The target is a putative acetyltransferase from Paraburkholderia.

Target sequence: MNASGVSYQVVSPADQDAYKQFMTDLFDEELETLPDRLATVSDQQWAEFIKRRAGEHSVLYVARHEGRLVGGGGVGRIEQPSREHTVGLALNVAREYRGQGIGRALLVHTLLWAARAPSVERIELEVTANNASAIHLYQSVGFVVEGVKRDAFKKGERLIDLVQMAITGHDVRLPKC

Starting minibinder sequence: EERRRLRVALRLNAIAAILDYAENNGDSDKDIFSEAFDFLYDLLSEARKSGDEEDRERVMRYARRLKRIFEAWRRQ

The two are predicted to dock like this:
Amino acid sequence: MNASGVSYQVVSPADQDAYKQFMTDLFDEELETLPDRLATVSDQQWAEFIKRRAGEHSVLYVARHEGRLVGGGGVGRIEQPSREHTVGLALNVAREYRGQGIGRALLVHTLLWAARAPSVERIELEVTANNASAIHLYQSVGFVVEGVKRDAFKKGERLIDLVQMAITGHDVRLPKC
Amino acid sequence: EERRRLRVALRLNAIAAILDYAENNGDSDKDIFSEAFDFLYDLLSEARKSGDEEDRERVMRYARRLKRIFEAWRRQ
């Protein structure tokens, strides 16, 4: 779970500029699985995002290597009536750090947090259908495919399906004893 | 009542993911083991209060597996 020299912490207000830079750099990598560009937001909006992701109903973990943010992952509560029992999950890892278990570590930290949160009864995510490694990772920790939104993600001129996945109380995974 | 069982199931899924990862990868992240032990202890307390023997047995299986992994890891 721990790649050499990588540490994991919940994001803090002091991380605002570093997290903004991490996300900017991630989008500059032109990844097939990310939107074409990062939405432009003000410094105040970044500060509010970070503040919200250290609350009772949401969390963001950051992965740090040699002082640099190299990954981020967490959950946010869906702020809609009748859906506030649900959190949405997202993970991102810098290209140079993929394949080293950082995404799995961020996922495990996030699941631990969610398991202690009394209001969380459903964790859901969407992932582009061409992201086989992410789908496999999510299935390995108990996420189940619930559906496919056809042509729901546009990258350049290509239309890609979004796969909907979730963990609920119906998806209990028991280890072999 | 049904919501409480769903929340227990979500928590057990998270623990199962931790156990699978720790057992297969030999991870040295001590904070995750400490959190897993604390989480299992809390779940045992909840299962004992509710009297749900099925939940208690599930939690005990996880606890025994985590203990075996931790003992193997500690020797390094």

All structures and outcomes here are computed predictions, not measurements.

Does the R61V variant gain or lose affinity compared with the template, the best design so far, which at this point is the starting binder?

Prediction: Neither; modelled affinity is about the same, and the template stays. The edit replaces a long, positively charged side chain in binder helix 3 with a short hydrophobic one. Neither design can be placed reliably on the target, so there are no contacts to explain the result.

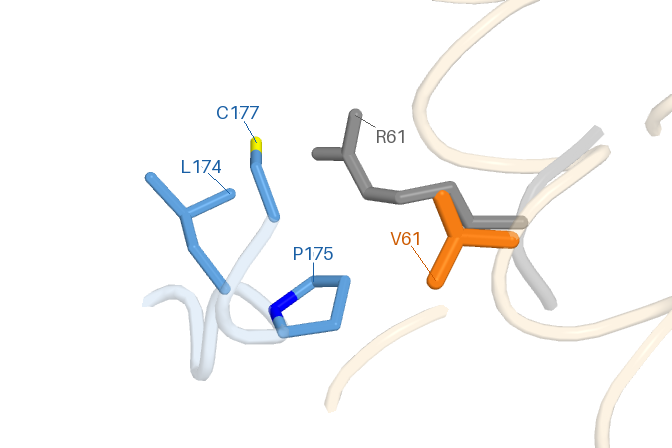
R61V is shown with target L174, P175 and C177, with the old side chain in gray, the new one in orange and the target's residues in blue. In every panel, a dashed line is a polar contact in that particular model; the text counts only contacts that most of the models share.

Any binding penalty from D38I?

Prediction: None is expected, and no bonus either, so the edit is set aside. Isoleucine removes a negative charge from binder helix 2 and adds hydrophobic surface, but the binder still has no well-defined position on the target.

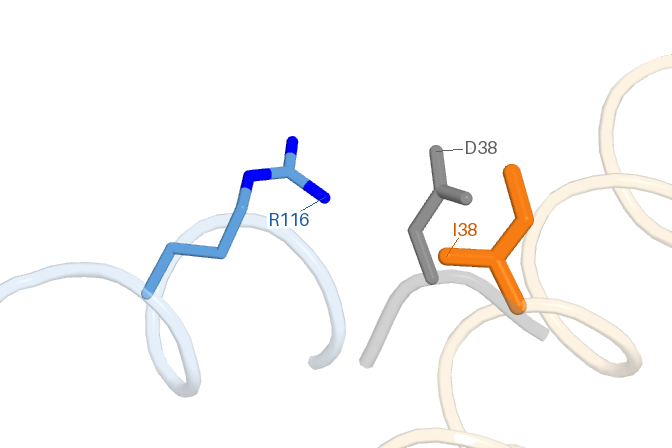
D38I is shown with target R116.

Up, down or flat: how does the D20M variant affect binding?

Prediction: Computed binding goes down, and the template stays. A flexible, nonpolar methionine replaces an aspartate in binder helix 1. The docking is uncertain both before and after, so the loss cannot be traced to a contact.

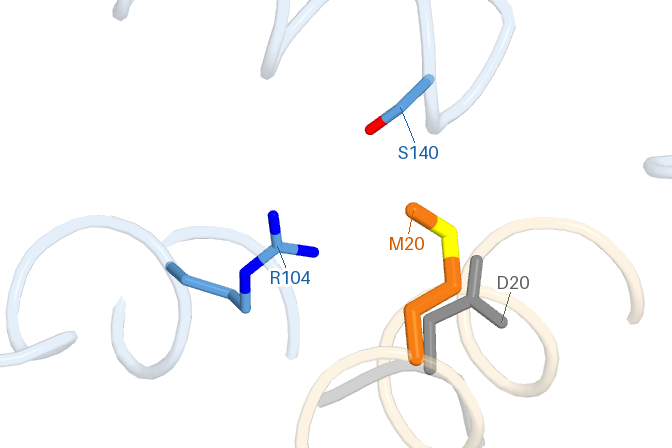
D20M is shown with target R104 and S140, with the old binder laid onto the new pose.

Where does the A17V variant stand relative to the template in binding the target?

Prediction: Far ahead in modelled binding, and it becomes the template. With alanine at this helix 1 position, the binder has no reliable placement. With valine it settles into a defined one, in which binder V17 packs against target V141. Valine's two extra methyl groups probably fill a hydrophobic space that alanine is too short to reach, helping to seat the helix.

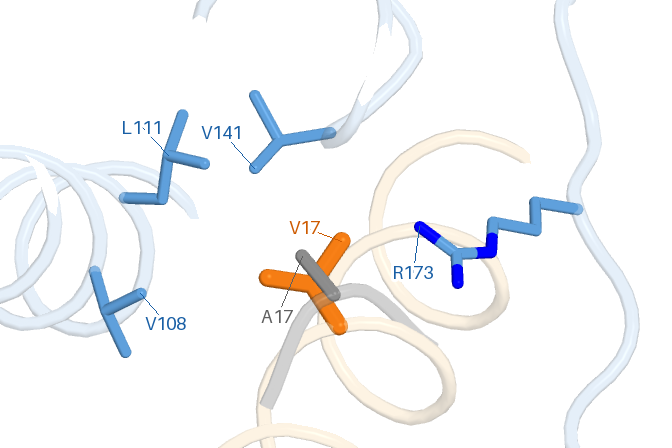
A17V is shown with target V108, L111, V141 and R173.

Does the D27F variant gain or lose affinity compared with the template?

Prediction: It loses a great deal of predicted affinity, and the edit is dropped. Binder D27 lies in a loop and only grazes target N2, yet with phenylalanine there the placement of the whole binder becomes uncertain. So faint a contact hardly accounts for the loss. One possibility is that a bulky aromatic ring suits this loop poorly, whereas a small polar side chain sits comfortably in water.

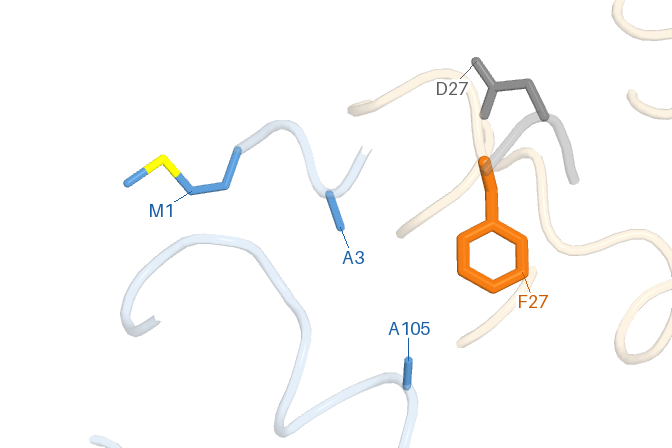
D27F is shown with target M1, A3 and A105.

Does E35G carry any binding penalty?

Prediction: None; it brings a computed bonus, and E35G joins A17V in the template. In binder helix 2, E35 hydrogen-bonds to target H109 and rests against target L112. Glycine gives up that bond and only brushes L112, while binder R7 gains a hydrogen bond to the backbone of target A117. Glycine usually destabilizes a helix, so the gain may mean that removing the side chain lets the binder settle into a better overall fit.

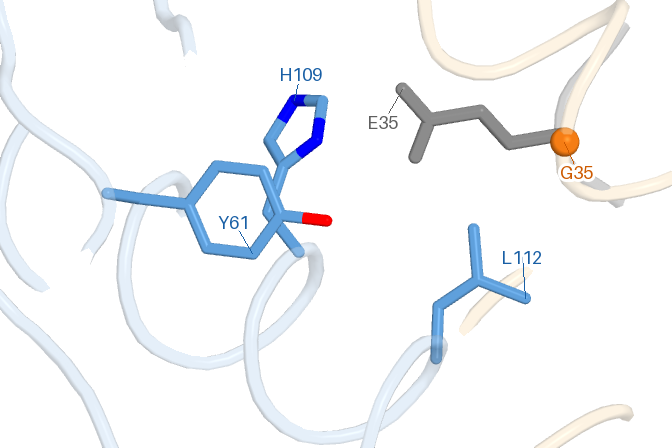
E35G is shown with target Y61, H109 and L112.

Is binding up, down or flat in the I18V variant?

Prediction: Modelled binding is flat, and the template keeps I18. This helix 1 isoleucine lies against target L112. Valine, one carbon smaller, contacts both V108 and L112 of the target, and binder I32 picks up a contact with target H109. Either branched hydrophobic side chain appears to serve this patch.

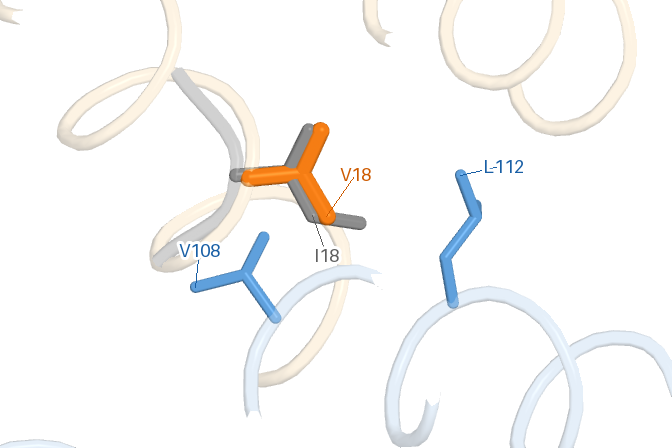
I18V is shown with target V108 and L112.

Where does N13A+D31E+D38E stand against the template in binding the target?

Prediction: Far behind in predicted binding, and none of the edits is kept. In helix 1, binder N13 hydrogen-bonds to the backbone of target V141 and leans on target V172. In helix 2, D31 and D38 only skim target Y8 and R116, respectively. The variant no longer docks reliably. Losing the asparagine's amide is a plausible cause, since the other two edits preserve charge at marginal contacts, but their effects cannot be separated here.

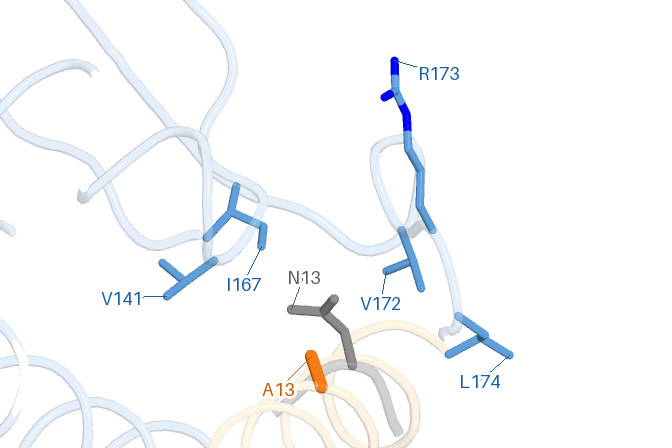
N13A is shown with target V141, I167, V172, R173 and L174, with the variant laid onto the earlier design's pose.

Compared with the template, does the L6Q variant gain or lose affinity?

Prediction: It loses computed affinity, so L6 stays. This leucine in binder helix 1 covers G169 and H170 in a target loop. Glutamine retains only the G169 contact, and binder R11 also stops packing against target A115. A polar amide probably fits this surface less well than leucine, and the change at R11 suggests that the effect spreads along the helix.

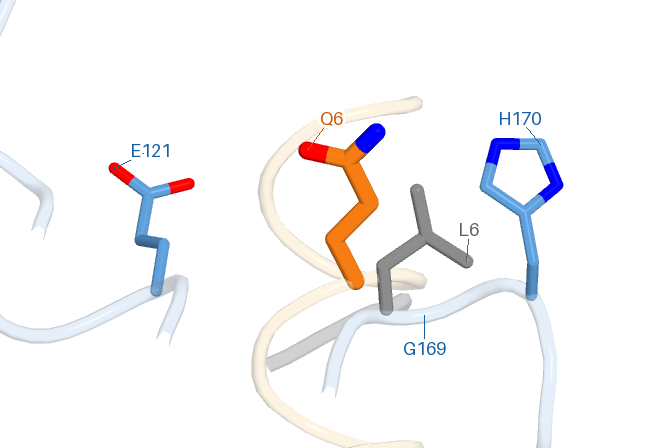
L6Q is shown with target E121, G169 and H170.

Any binding penalty from E2L+R3Q+R11K?

Prediction: Yes, a large predicted penalty, and the template is unchanged. All three positions are in binder helix 1. E2 makes only glancing contact with target H170, R3 forms a salt bridge with target E121, and R11 both packs against target A115 and hydrogen-bonds to its backbone. After the edits, no dependable binding arrangement remains. Glutamine lacks the charge for a salt bridge, and lysine offers fewer hydrogen-bond donors than arginine, so either loss could matter, though no single edit can be blamed.

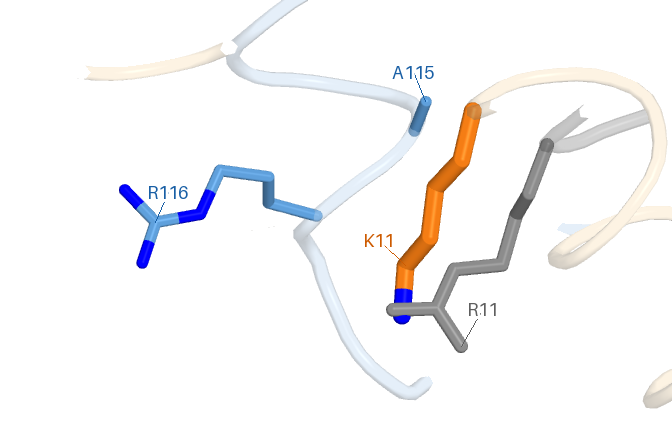
R11K is shown with target A115 and R116, with the variant laid onto the earlier design's pose.

Up, down or flat: what does A16V do to binding?

Prediction: Expected binding is flat, and the edit is not carried forward. Neither alanine nor valine at this helix 1 position makes a lasting contact with the target, although binder I32 gains one with target H109. The same substitution helps at neighboring position 17, which suggests that added hydrophobic bulk pays only where it meets the target.

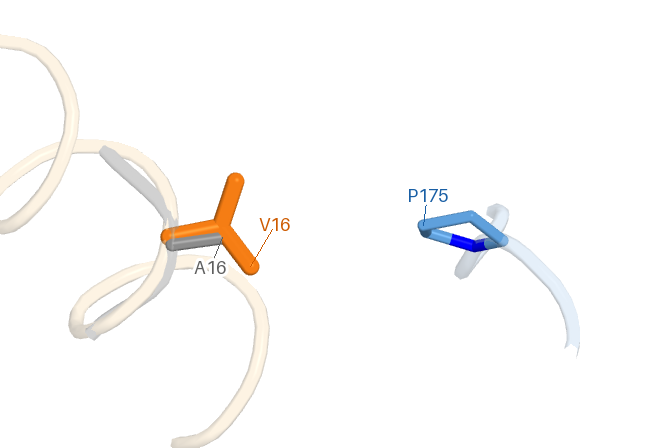
A16V is shown with target P175.

Where does the A14I+A36S+F39L variant stand relative to the template?

Prediction: Ahead in modelled binding, and all three edits enter the template alongside A17V and E35G. In binder helix 1, A14 just reaches target A115, whereas I14 packs against both L111 and A115. In helix 2, S36 grazes target L112 as alanine does, and L39 keeps phenylalanine's contacts with target L112, A115 and R116.

Elsewhere, binder R11 gains hydrogen bonds to the backbone of target A117 and V120, and binder I32 meets target H109. Binder R7 and N13 lose their hydrogen bonds to the backbone of target A117 and V141, respectively, and binder D29 loses its packing against target Y8. Fuller hydrophobic packing by I14 is a reasonable explanation for the gain, but no variant tests these edits separately.

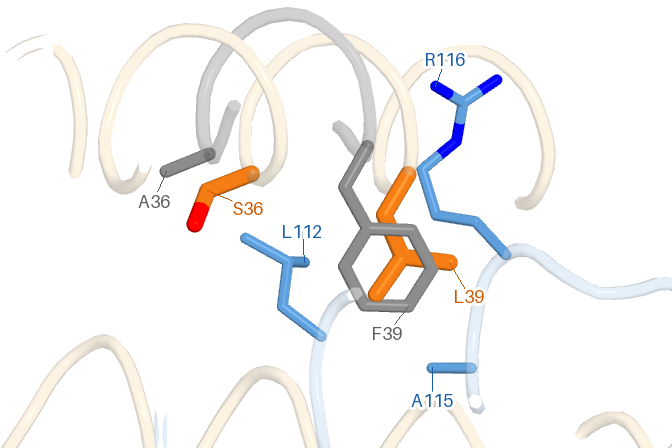
F39L and A36S are shown with target L112, A115 and R116.

Does the D42I variant gain or lose affinity for the target?

Prediction: Neither; computed affinity is conserved, and the template keeps D42. This helix 2 aspartate forms a salt bridge with target R116, while isoleucine packs against the same arginine. Binder E54 and R58 gain contacts with target C177, and binder D38 loses its packing against R116. Arginine has a nonpolar stem as well as a charged tip, so the new packing may roughly offset the lost charge pair.

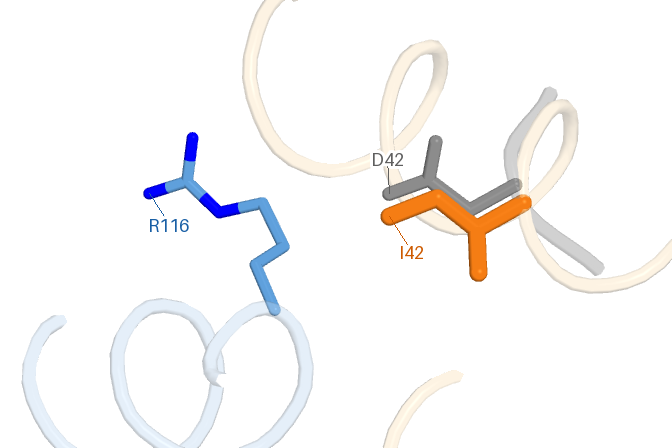
D42I is shown with target R116.

Is there any binding penalty from D38E on its own?

Prediction: None is predicted, nor any bonus, so D38 stays. Either acid at this helix 2 position lies against target R116 and forms a salt bridge with it. With the longer glutamate, binder D42 loses its own bridge to R116. The result hints that D38E is not the main problem in N13A+D31E+D38E, although the template has changed in between.

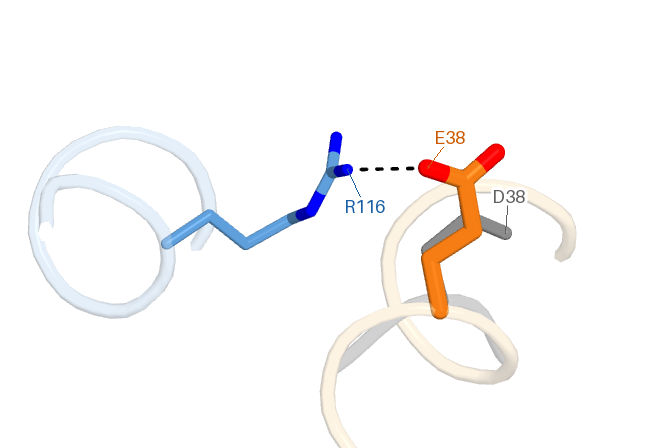
D38E is shown with target R116.

Does D27S send binding up or down, or leave it flat?

Prediction: It leaves modelled binding flat, and the template stays. From its binder loop, D27 lightly brushes target N2, A3, S4 and Y8, while serine makes no persistent contact. Those touches therefore seem dispensable. The large loss with D27F, on an earlier template, more likely reflects phenylalanine's bulk or hydrophobicity than the missing charge.

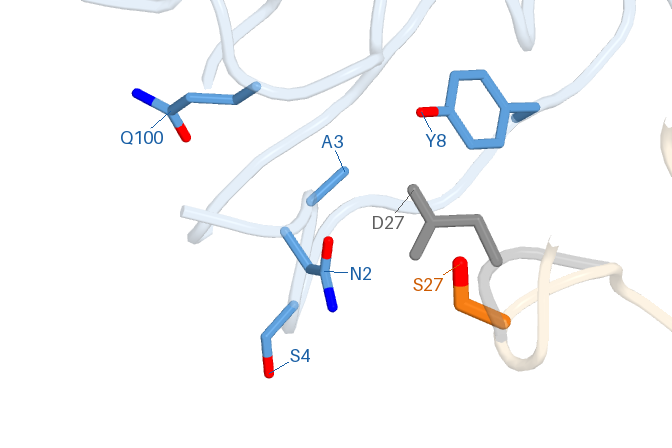
D27S is shown with target N2, A3, S4, Y8 and Q100.

Where does I18V stand when it is made on the template that now includes A14I+A36S+F39L?

Prediction: Level with the template in predicted binding, so I18 is retained. Isoleucine and valine both contact target V108 and L112 here, and the variant adds a salt bridge between binder R7 and target E121 without a net benefit. As before, the smaller side chain seems sufficient to cover the patch.

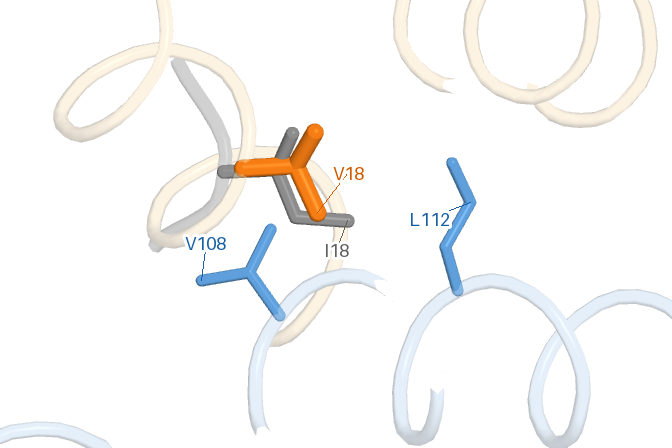
I18V is shown with target V108 and L112.

Does the A9L variant gain or lose affinity compared with the template?

Prediction: Neither; expected affinity holds steady, and the edit is left out. In binder helix 1, A9 sits against target G169. Leucine keeps that contact and extends to target V172 and L174, while binder R7 gains a salt bridge with target E121. The contacts do not explain why this broader coverage brings no gain.

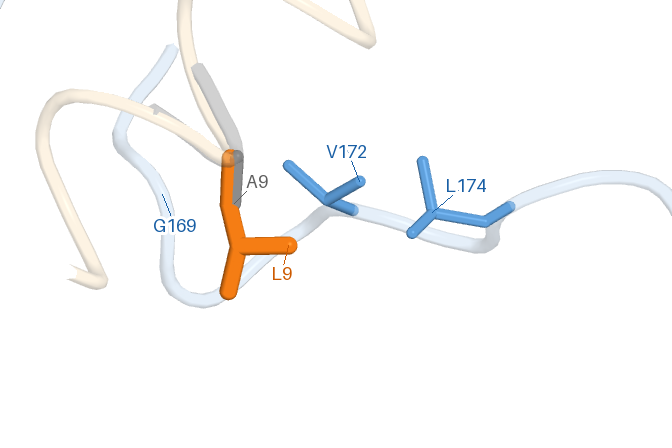
A9L is shown with target G169, V172 and L174.

Which design is best overall?

Prediction: The template carrying A14I+A17V+E35G+A36S+F39L. It is far ahead of the starting binder in predicted binding, and its interface is modelled with confidence.

Final sequence: EERRRLRVALRLNIIAVILDYAENNGDSDKDIFSGSFDLLYDLLSEARKSGDEEDRERVMRYARRLKRIFEAWRRQ

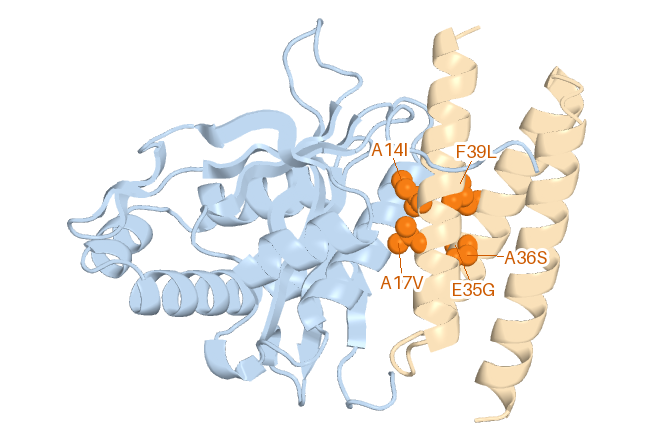
The whole final complex is shown with the target in pale blue, the binder in pale orange and the side chains that differ from the start as orange spheres.

What does this target want from a binder?

The predictions favor a hydrophobic face along binder helix 1. The clearest case is V17 against target V141, where valine does far better than alanine. Nearby, binder I14 covers target L111 and A115, and isoleucine or valine at position 18 covers target V108 and L112. Leucine is preferred to glutamine at position 6, against target G169 and H170. Binder L10 meets target E121, I167 and T168, and binder Y21 meets target R104, A105 and V108, though neither is tested by an edit. On helix 2, the favored design sets I32 against target V108 and H109 and L39 against target L112, A115 and R116, with glycine preferred to glutamate at position 35.

Around this core, the modelled interface has complementary polar groups. Binder R3 pairs with target E121, R11 hydrogen-bonds to the target backbone at A115, A117 and V120, and D29 hydrogen-bonds to target H109. Binder D38 and D42 both pair with target R116, although the bridge from D42 appears replaceable.

The predictions argue against phenylalanine at binder loop position 27, where small polar residues do well, and against methionine at position 20, at least in the starting binder. They also disfavor N13A+D31E+D38E and E2L+R3Q+R11K, so keeping binder R3, R11 and N13 is the cautious choice. Extra hydrophobic bulk at binder position 9 or 16 brings no predicted gain, even where it adds contacts.